The target was a putative endoribonuclease L-PSP from Actinomycetes.

Target sequence: MGKDAVTTTEAPAPVAAYSQAVRKGNIVQVAGQVGIDAATGEIADGGVAGQTRQVFANLRAVLRAAGADLDDVVMMRVYLTDTAHFAEFNAVYNELVSEPYPARTTVYVGLPARLLVEIDALAVLDPR

Starting minibinder sequence: SKWDELREFLKGMTASEVRKVLKMNKKMAEIIIRELAAARAELEKSGGDRERSREIIAKIKLLQSRRKYLKKLIENKKAELKEKKARGEDNQ

Structure prediction before any mutation:
């Protein structure tokens, strides 16, 4: 059973040697997505809230290219740069994610440039 | 600038790694070209359906913008390889 690289032009192009996502069987791991618009290369306006919306747009694009969607996500890893951003990030997250919620880890890290949030996602598809 | 900051972050890559990213970016550019061709064909088939045609035109504009940005990424990677070659670092 091979490992397939997932590629879509609807999410930011890789900037290092990684795939936007990898699918093996019914498992999809989406690489960490940041708040960059694939059409302009610009970081989304509106602080952590605007960047979170762009991250989810990118996650959805990559998931769709892999044959998945947000409802298939079982784990999200959230990387924030500042504890002060949690409430604003979380409000947007709650708008965009439905029950049953995926498992989640939120940690605080450094990110390059003015990036405030990064999210990777693990999806598991039903057998067909 | 936003680009200067991201470019500084990426400077630690070896020439071998830069070549791998460039290959992936070029493959994605080929995908955009095919998506544009498909969208233009779809526009031709939409006939007089104004709403569908409007949607397809918006899609074409978005793909053109993505292609323009991707071309810029490719040119930046090519420039980076040229700099590494000039400094004798292109064998890494």
């Amino acid at each position: 059973m091979g490992k397939d690289a997932v590629t879509t032009t609807e999410a930011p192009a890789p900037v290092a040697a990684y795939s936007q996502a990898v699918r093996k069987g019914n498992i999809v791991q989406v690489a960490g997505q940041v708040g960059i618009d694939a059409a302009t290369g610009e970081i989304a306006d509106g602080g952590v809230a605007g960047q979170t919306r762009q991250v989810f747009a990118n996650l959805r694009a990559v998931l769709r290219a892999a044959g998945a969607d947000l409802d298939d996500v079982v784990m999200m890893r959230v990387y924030l740069t500042d504890t002060a951003h949690f409430a604003e990030f979380n409000a947007v997250y709650n708008e965009l994610v439905s029950e049953p919620y995926p498992a989640r880890t939120t940690v605080y890290v450094g990110l390059p440039a003015r990036l405030l949030v990064e999210i990777d996602a693990l999806a598991v598809l039903d057998p067909r | 600038s936003k680009w200067d900051e991201l470019r500084e972050f990426l400077k630690g890559m070896t020439a071998s790694e830069v070549r791998k990213v460039l290959k992936m970016n070029k493959k994605m550019a080929e995908i955009i070209i095919r998506e544009l061709a498909a969208a233009r064909a779809e526009l031709e088939k939409s006939g007089g359906d104004r709403e569908r045609s409007r949607e397809i035109i918006a899609k074409i504009k978005l793909l053109q913008s993505r292609r323009k940005y991707l071309k810029k990424l490719i040119e930046n990677k090519k420039a980076e390889l040229k700099e590494k070659k000039a400094r004798g670092e292109d064998n890494q």

All structures and effects described here were predicted by a model rather than measured, and real binding may differ.

The first candidate carried E17F in binder helix 2, and the predicted outcome was a large decline in binding. Glu17 had only grazed target Ala16 and Ala17, and the mutant could not be placed reliably on the target. An aromatic ring may have been too bulky at this edge. The starting design remained the reference.

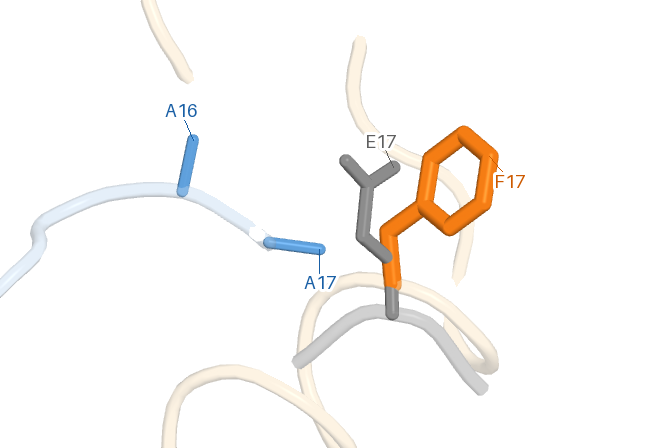
E17F beside target Ala16 and Ala17, with the old side chain in gray, the new one in orange and target residues in blue. Here and below, any dashes link polar atoms that lie close in one sampled model; the description keeps to bonds found in a majority of the models.

Introducing K2L into helix 1 raised the predicted affinity. Lys2 had formed a salt bridge with target Glu42 but lay near the like charge of target Arg114. Leu2 instead packed against target Ile36, Glu42 and Ile43. Nonpolar contact and relief of repulsion probably outweighed the lost ion pair, and this candidate became the reference.

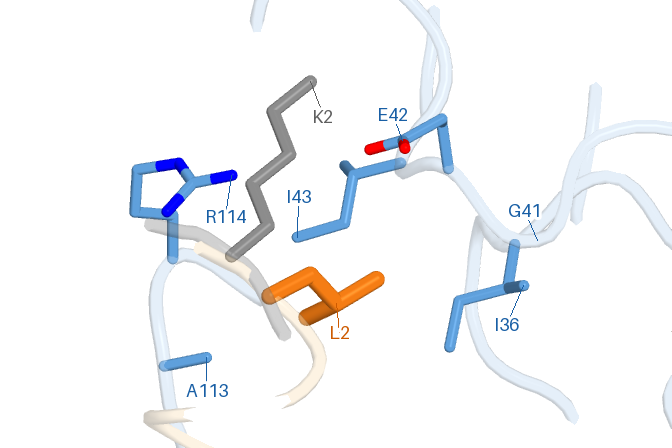
K2L with target Ile36, Glu42, Ile43 and Arg114.

In the model, F9L appeared to leave the binder much worse at binding. Phe9 in helix 1 had rested on target Pro112, whereas the leucine variant had no dependable binding mode. Aromatic rings stack well on proline, which may explain the cost in this background. The mutation was dropped.

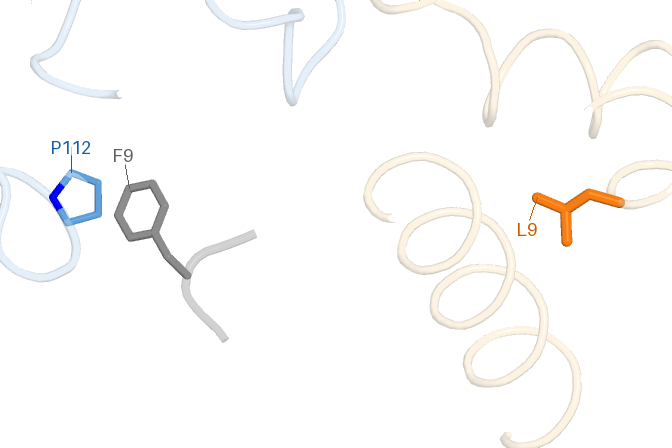
F9L overlaid on the pose of the earlier design, with target Pro112.

The combination F9M/E17W/R66H greatly weakened predicted binding and was discarded. In the reference, Phe9 contacted target Pro112, Glu17 hydrogen-bonded to the backbone of target Ala17, and Arg66 in helix 3 lay against target Glu10 and Ala39. The mutant complex was too uncertain to show which loss mattered.

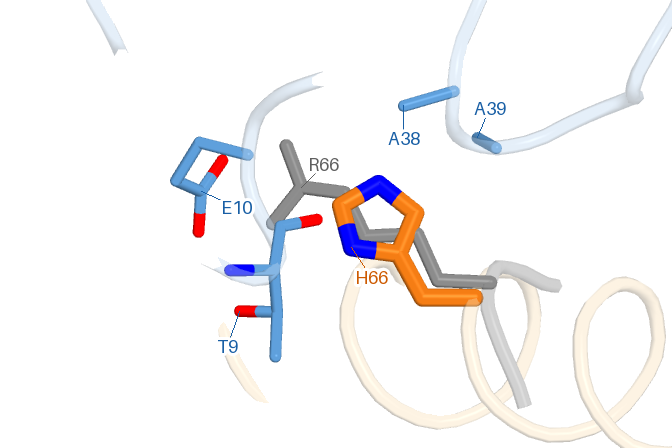
R66H with target Thr9, Glu10, Ala38 and Ala39.

The binder next received M13Q/S16R/I32L, and the computed outcome was an improvement. Loop residue Met13 had scarcely reached the target, but Gln13 hydrogen-bonded to the backbone of target Val15, as binder Lys77 now also did. In helix 2, position 16 still made no lasting contact, and Leu32 preserved the packing on target Thr9, although binder Met28 left target Thr7. The new backbone bonds plausibly helped, but no mutation was tested alone. All three entered the reference.

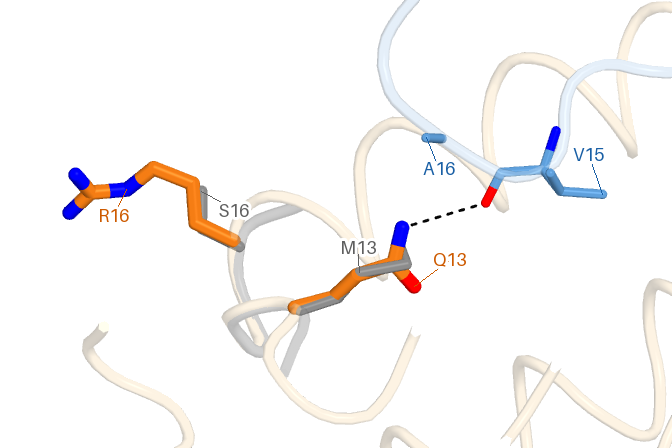
M13Q/S16R with target Val15 and Ala16.

Introducing F9Y/L10Y/Y69Q increased the expected affinity. Tyr9 kept a ring on target Pro112 and added packing and a backbone hydrogen bond at target Ala113. Tyr10 covered target Ala16 as well as Val15, while Gln69 retained the contacts with target Thr40 and Gly41 and bonded to the Thr40 backbone. Binder Trp3, Gln13 and Met28 also gained packing. Together the mutations seemed to extend the existing contacts, and this candidate became the reference.

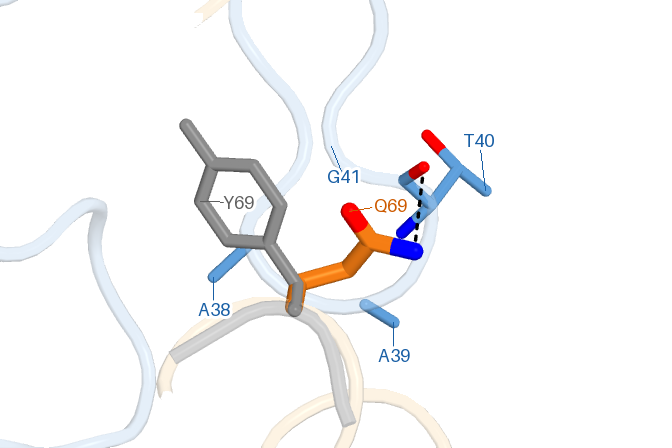
Y69Q with target Ala38, Ala39, Thr40 and Gly41.

As modelled, K77L in helix 3 made the binder worse at binding and was not kept. Lys77 had packed on target Val15 and hydrogen-bonded to its backbone, whereas the shorter, nonpolar leucine made no persistent contact. Helix 1 gained other backbone bonds, but its Glu5 lost a salt bridge to target Arg114, so part of the cost may have been indirect.

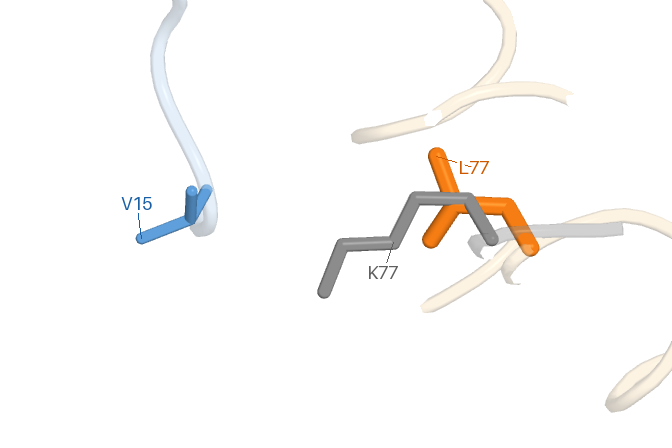
K77L with target Val15.

The mutations Y9L/Y10M/Q13Y sharply weakened computed binding and were set aside. Leu9 still touched target Pro112 but not Ala113. Met10 and Tyr13 both packed on target Ala16 and gave up their predecessors' contacts with target Val15, on which binder Lys77 also stopped packing. A looser hold on both target loops was the likely cause.

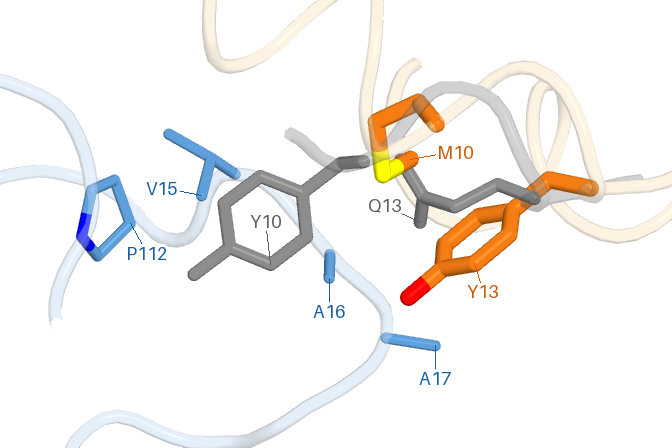
Y10M/Q13Y with target Val15, Ala16, Ala17 and Pro112.

With Y9G/L73W/K77F, the predicted outcome was essentially no change. Gly9 lost nearly all the contacts of the tyrosine. In helix 3, Trp73 packed on target Ala13 and Val15 as leucine had, and Phe77 kept the Val15 packing without the hydrogen bond. Binder Leu6 newly engaged target Ile36 and Leu115, and binder Arg7 bonded to the target Val15 backbone, which may have compensated. The reference was retained.

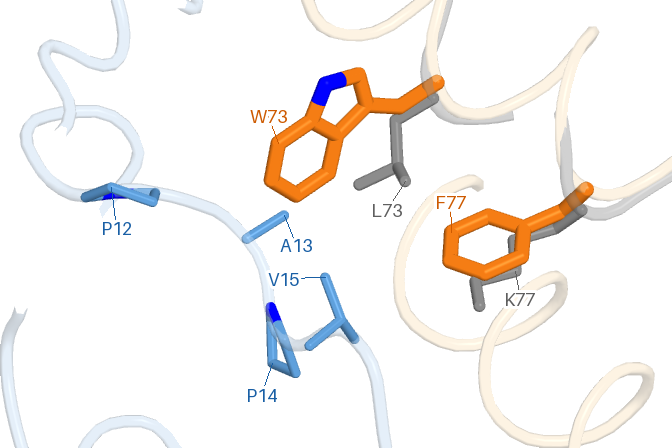
L73W/K77F with target Pro12, Ala13, Pro14 and Val15.

Introducing L6R/Y9R/M24Y greatly lowered the predicted affinity, so the reference stood. Leu6 and Met24 had been marginal contacts, whereas Arg6 hydrogen-bonded to target Ala13 and Tyr18, and Tyr24 to target Thr7. Arg9 exchanged the contacts with target Ala113 for a salt bridge to target Glu118. These added interactions did not explain the decline, although partly burying two arginines may have been costly.

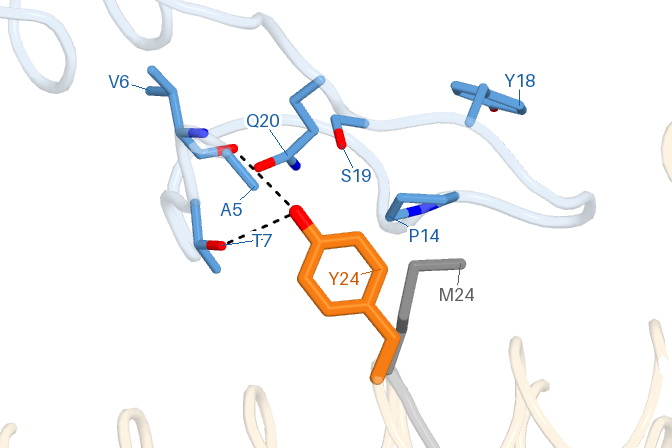
M24Y with nearby target residues, including Thr7, Pro14 and Tyr18.

In the model, Q13D/L62F/L73V left the binder far poorer at binding and was rejected. Phe62 in helix 3 packed on target Glu10 and Ala39, where leucine had hardly reached. However, Asp13 and Val73 both lost contact with the target loop around Val15, and binder Tyr9 left target Ala113. Aspartate cannot donate a side-chain hydrogen bond as glutamine does, and valine was perhaps too short.

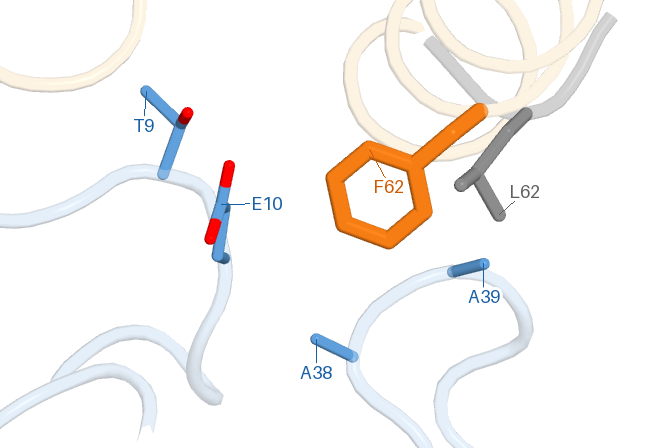
L62F with target Thr9, Glu10, Ala38 and Ala39.

The triple mutation L6M/V21E/E35D severely weakened expected binding, gave no trustworthy complex and was dropped. Leu6 had made only slight contact, but Val21 had packed on target Val15 and Ala16, and Glu35 had hydrogen-bonded to target Thr9. A charge against that nonpolar patch and the shorter reach of aspartate were both possible causes.

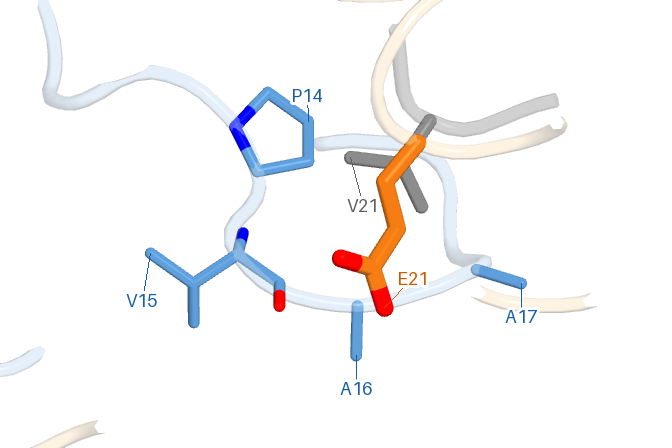
V21E with target Pro14, Val15, Ala16 and Ala17.

Another candidate carried L2T/E5W/R66Y, and the computed outcome was a steep decline. Thr2 traded packing on target Glu42 and Ile43 for hydrogen bonds to target Gly41 and Glu42. Trp5 replaced the salt bridge to target Arg114 with packing on target Ile43, Pro112 and Leu115, while Tyr66 kept the partners of the arginine. The lost ion pair may have contributed, as may the separation of binder Tyr9 from target Ala113. The reference was unchanged.

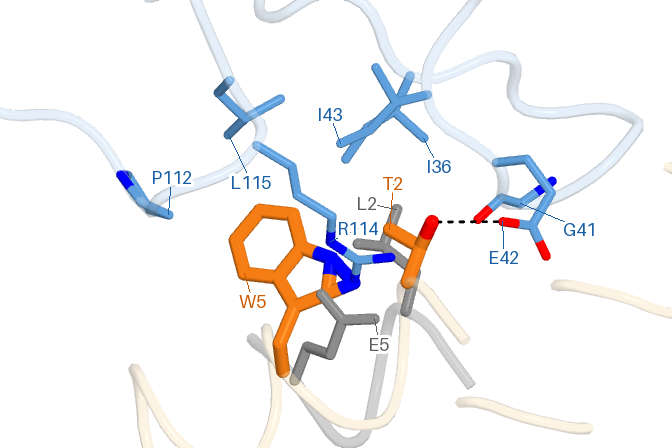
L2T/E5W with target Ile36, Gly41, Glu42, Ile43, Pro112, Arg114 and Leu115.

Introducing L2K/Y9L/M24Q markedly reduced the modelled affinity. Neither Lys2 nor Leu9 held on to the target, so helix 1 lost its anchors near target Ile43 and Pro112. Gln24 gained a hydrogen bond to the backbone of target Tyr18, apparently too little to compensate. None of the mutations was kept.

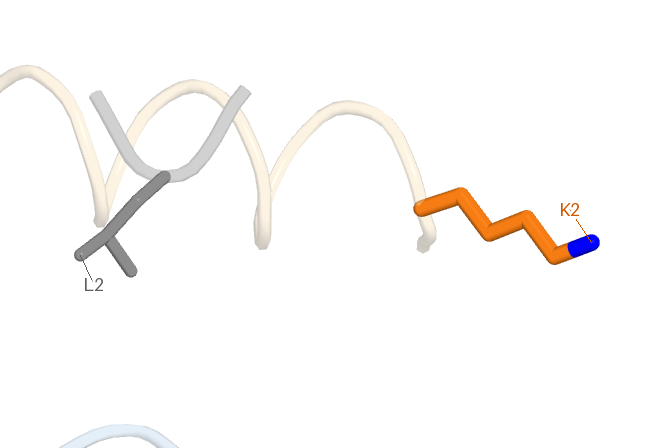
L2K with the old binder overlaid on the new pose, and no target residue near enough to be drawn.

By prediction, Y9L/Q69Y/K77M made the binder much worse at binding. Leu9 contacted target Val15 instead of Pro112 and Ala113, Tyr69 packed on target Thr40 and Gly41 without a hydrogen bond, and Met77 had no stable partner. Each mutation removed a bond to the target backbone, and these losses may have added up. The candidate was discarded.

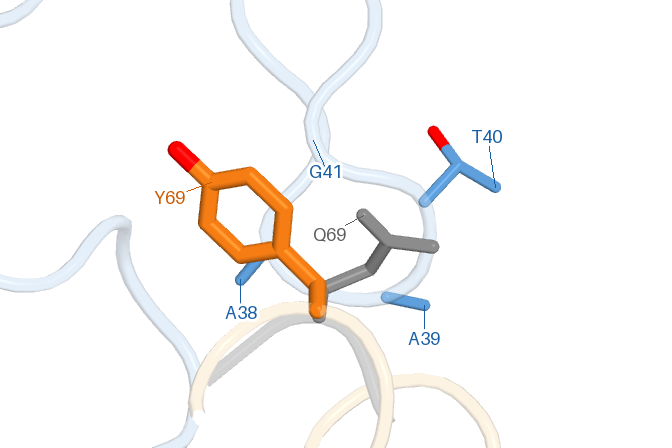
Q69Y with target Ala38, Ala39, Thr40 and Gly41.

The single mutation V21M in helix 2 weakened predicted binding and was not retained. Met21 packed on target Val15 and Ala16 just as valine had, and binder Met24 gained contact with target Pro14. The contacts therefore did not account for the result, although compact valine may have fitted better than flexible methionine.

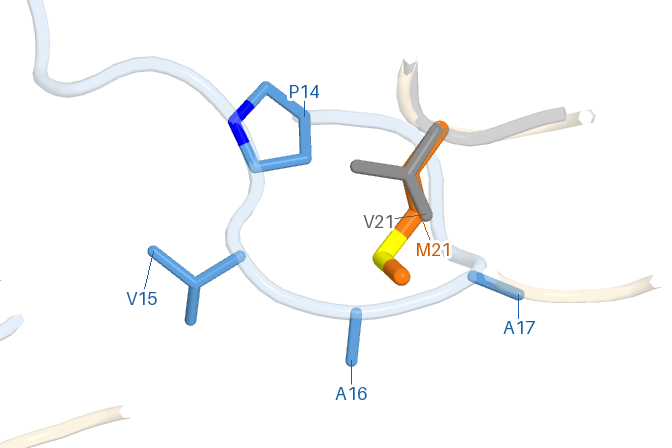
V21M with target Pro14, Val15, Ala16 and Ala17.

When the binder received E35F/S65D/R66K, the expected outcome was a large decline. Phe35 lost the hydrogen bond to target Thr9 and most of the packing there, while Asp65 stayed against target Ala39. Lys66 formed a salt bridge with target Glu10 but left target Ala38, and binder Tyr9 disengaged from target Ala113. The new ion pair seemingly did not offset these losses, and the reference was kept.

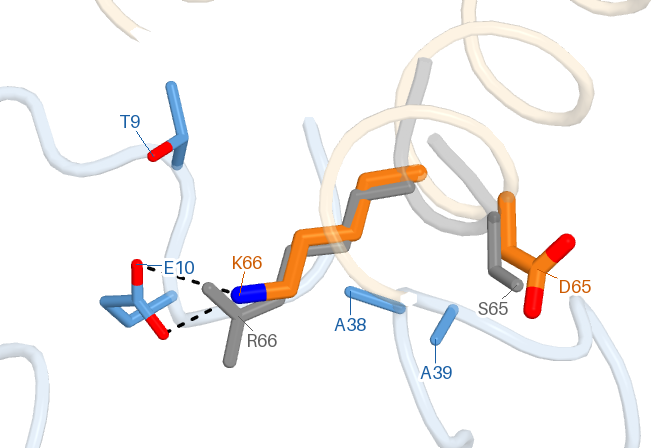
S65D/R66K with target Thr9, Glu10, Ala38 and Ala39.

The best design overall was the sixth candidate, which carried K2L/F9Y/L10Y/M13Q/S16R/I32L/Y69Q. It was predicted to bind far better than the starting design, through a confidently modelled interface.

Final sequence: SLWDELREYYKGQTAREVRKVLKMNKKMAEILIRELAAARAELEKSGGDRERSREIIAKIKLLQSRRKQLKKLIENKKAELKEKKARGEDNQ

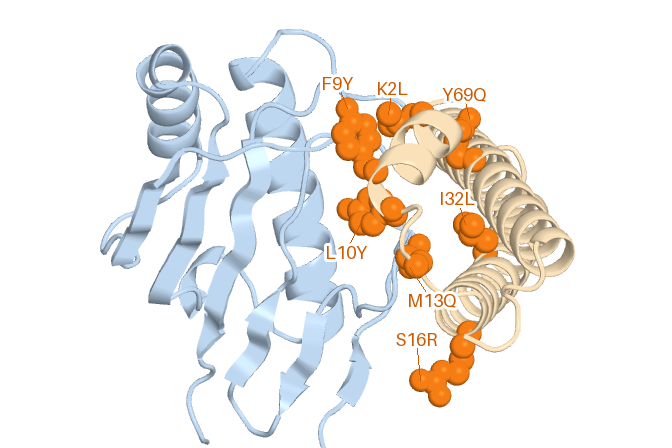
The whole final complex, with the target in pale blue, the binder in pale orange and side chains that differ from the start as orange spheres.

The predictions favored a binder that packed against the target's loops and hydrogen-bonded to their backbone. Target Val15 and its neighbors were central, surrounded by binder Trp3, Tyr10, Val21 and Leu73, with Gln13, Asn25 and Lys77 supplying backbone bonds. Single mutations supported compact valine over methionine at binder position 21 and lysine over leucine at 77. In helix 1, the model preferred leucine at position 2 against target Ile36 and Ile43, and an aromatic ring at 9 against target Pro112, with Glu5 paired to target Arg114. The best design also used Ile31, Leu32 and a hydrogen-bonding Glu35 at target Thr9, and polar Ser65, Arg66 and Gln69 along target Ala38 to Gly41.

The predictions disfavored lysine at binder position 2, bulky aromatics at 17 and leucine at 9, although glycine at 9 was tolerated alongside L73W/K77F. New charges near target Val15, at binder positions 6, 13 or 21, also accompanied large predicted losses, but were tested only in combination. Additional contacts did not by themselves ensure better predicted binding, particularly when established ones were lost.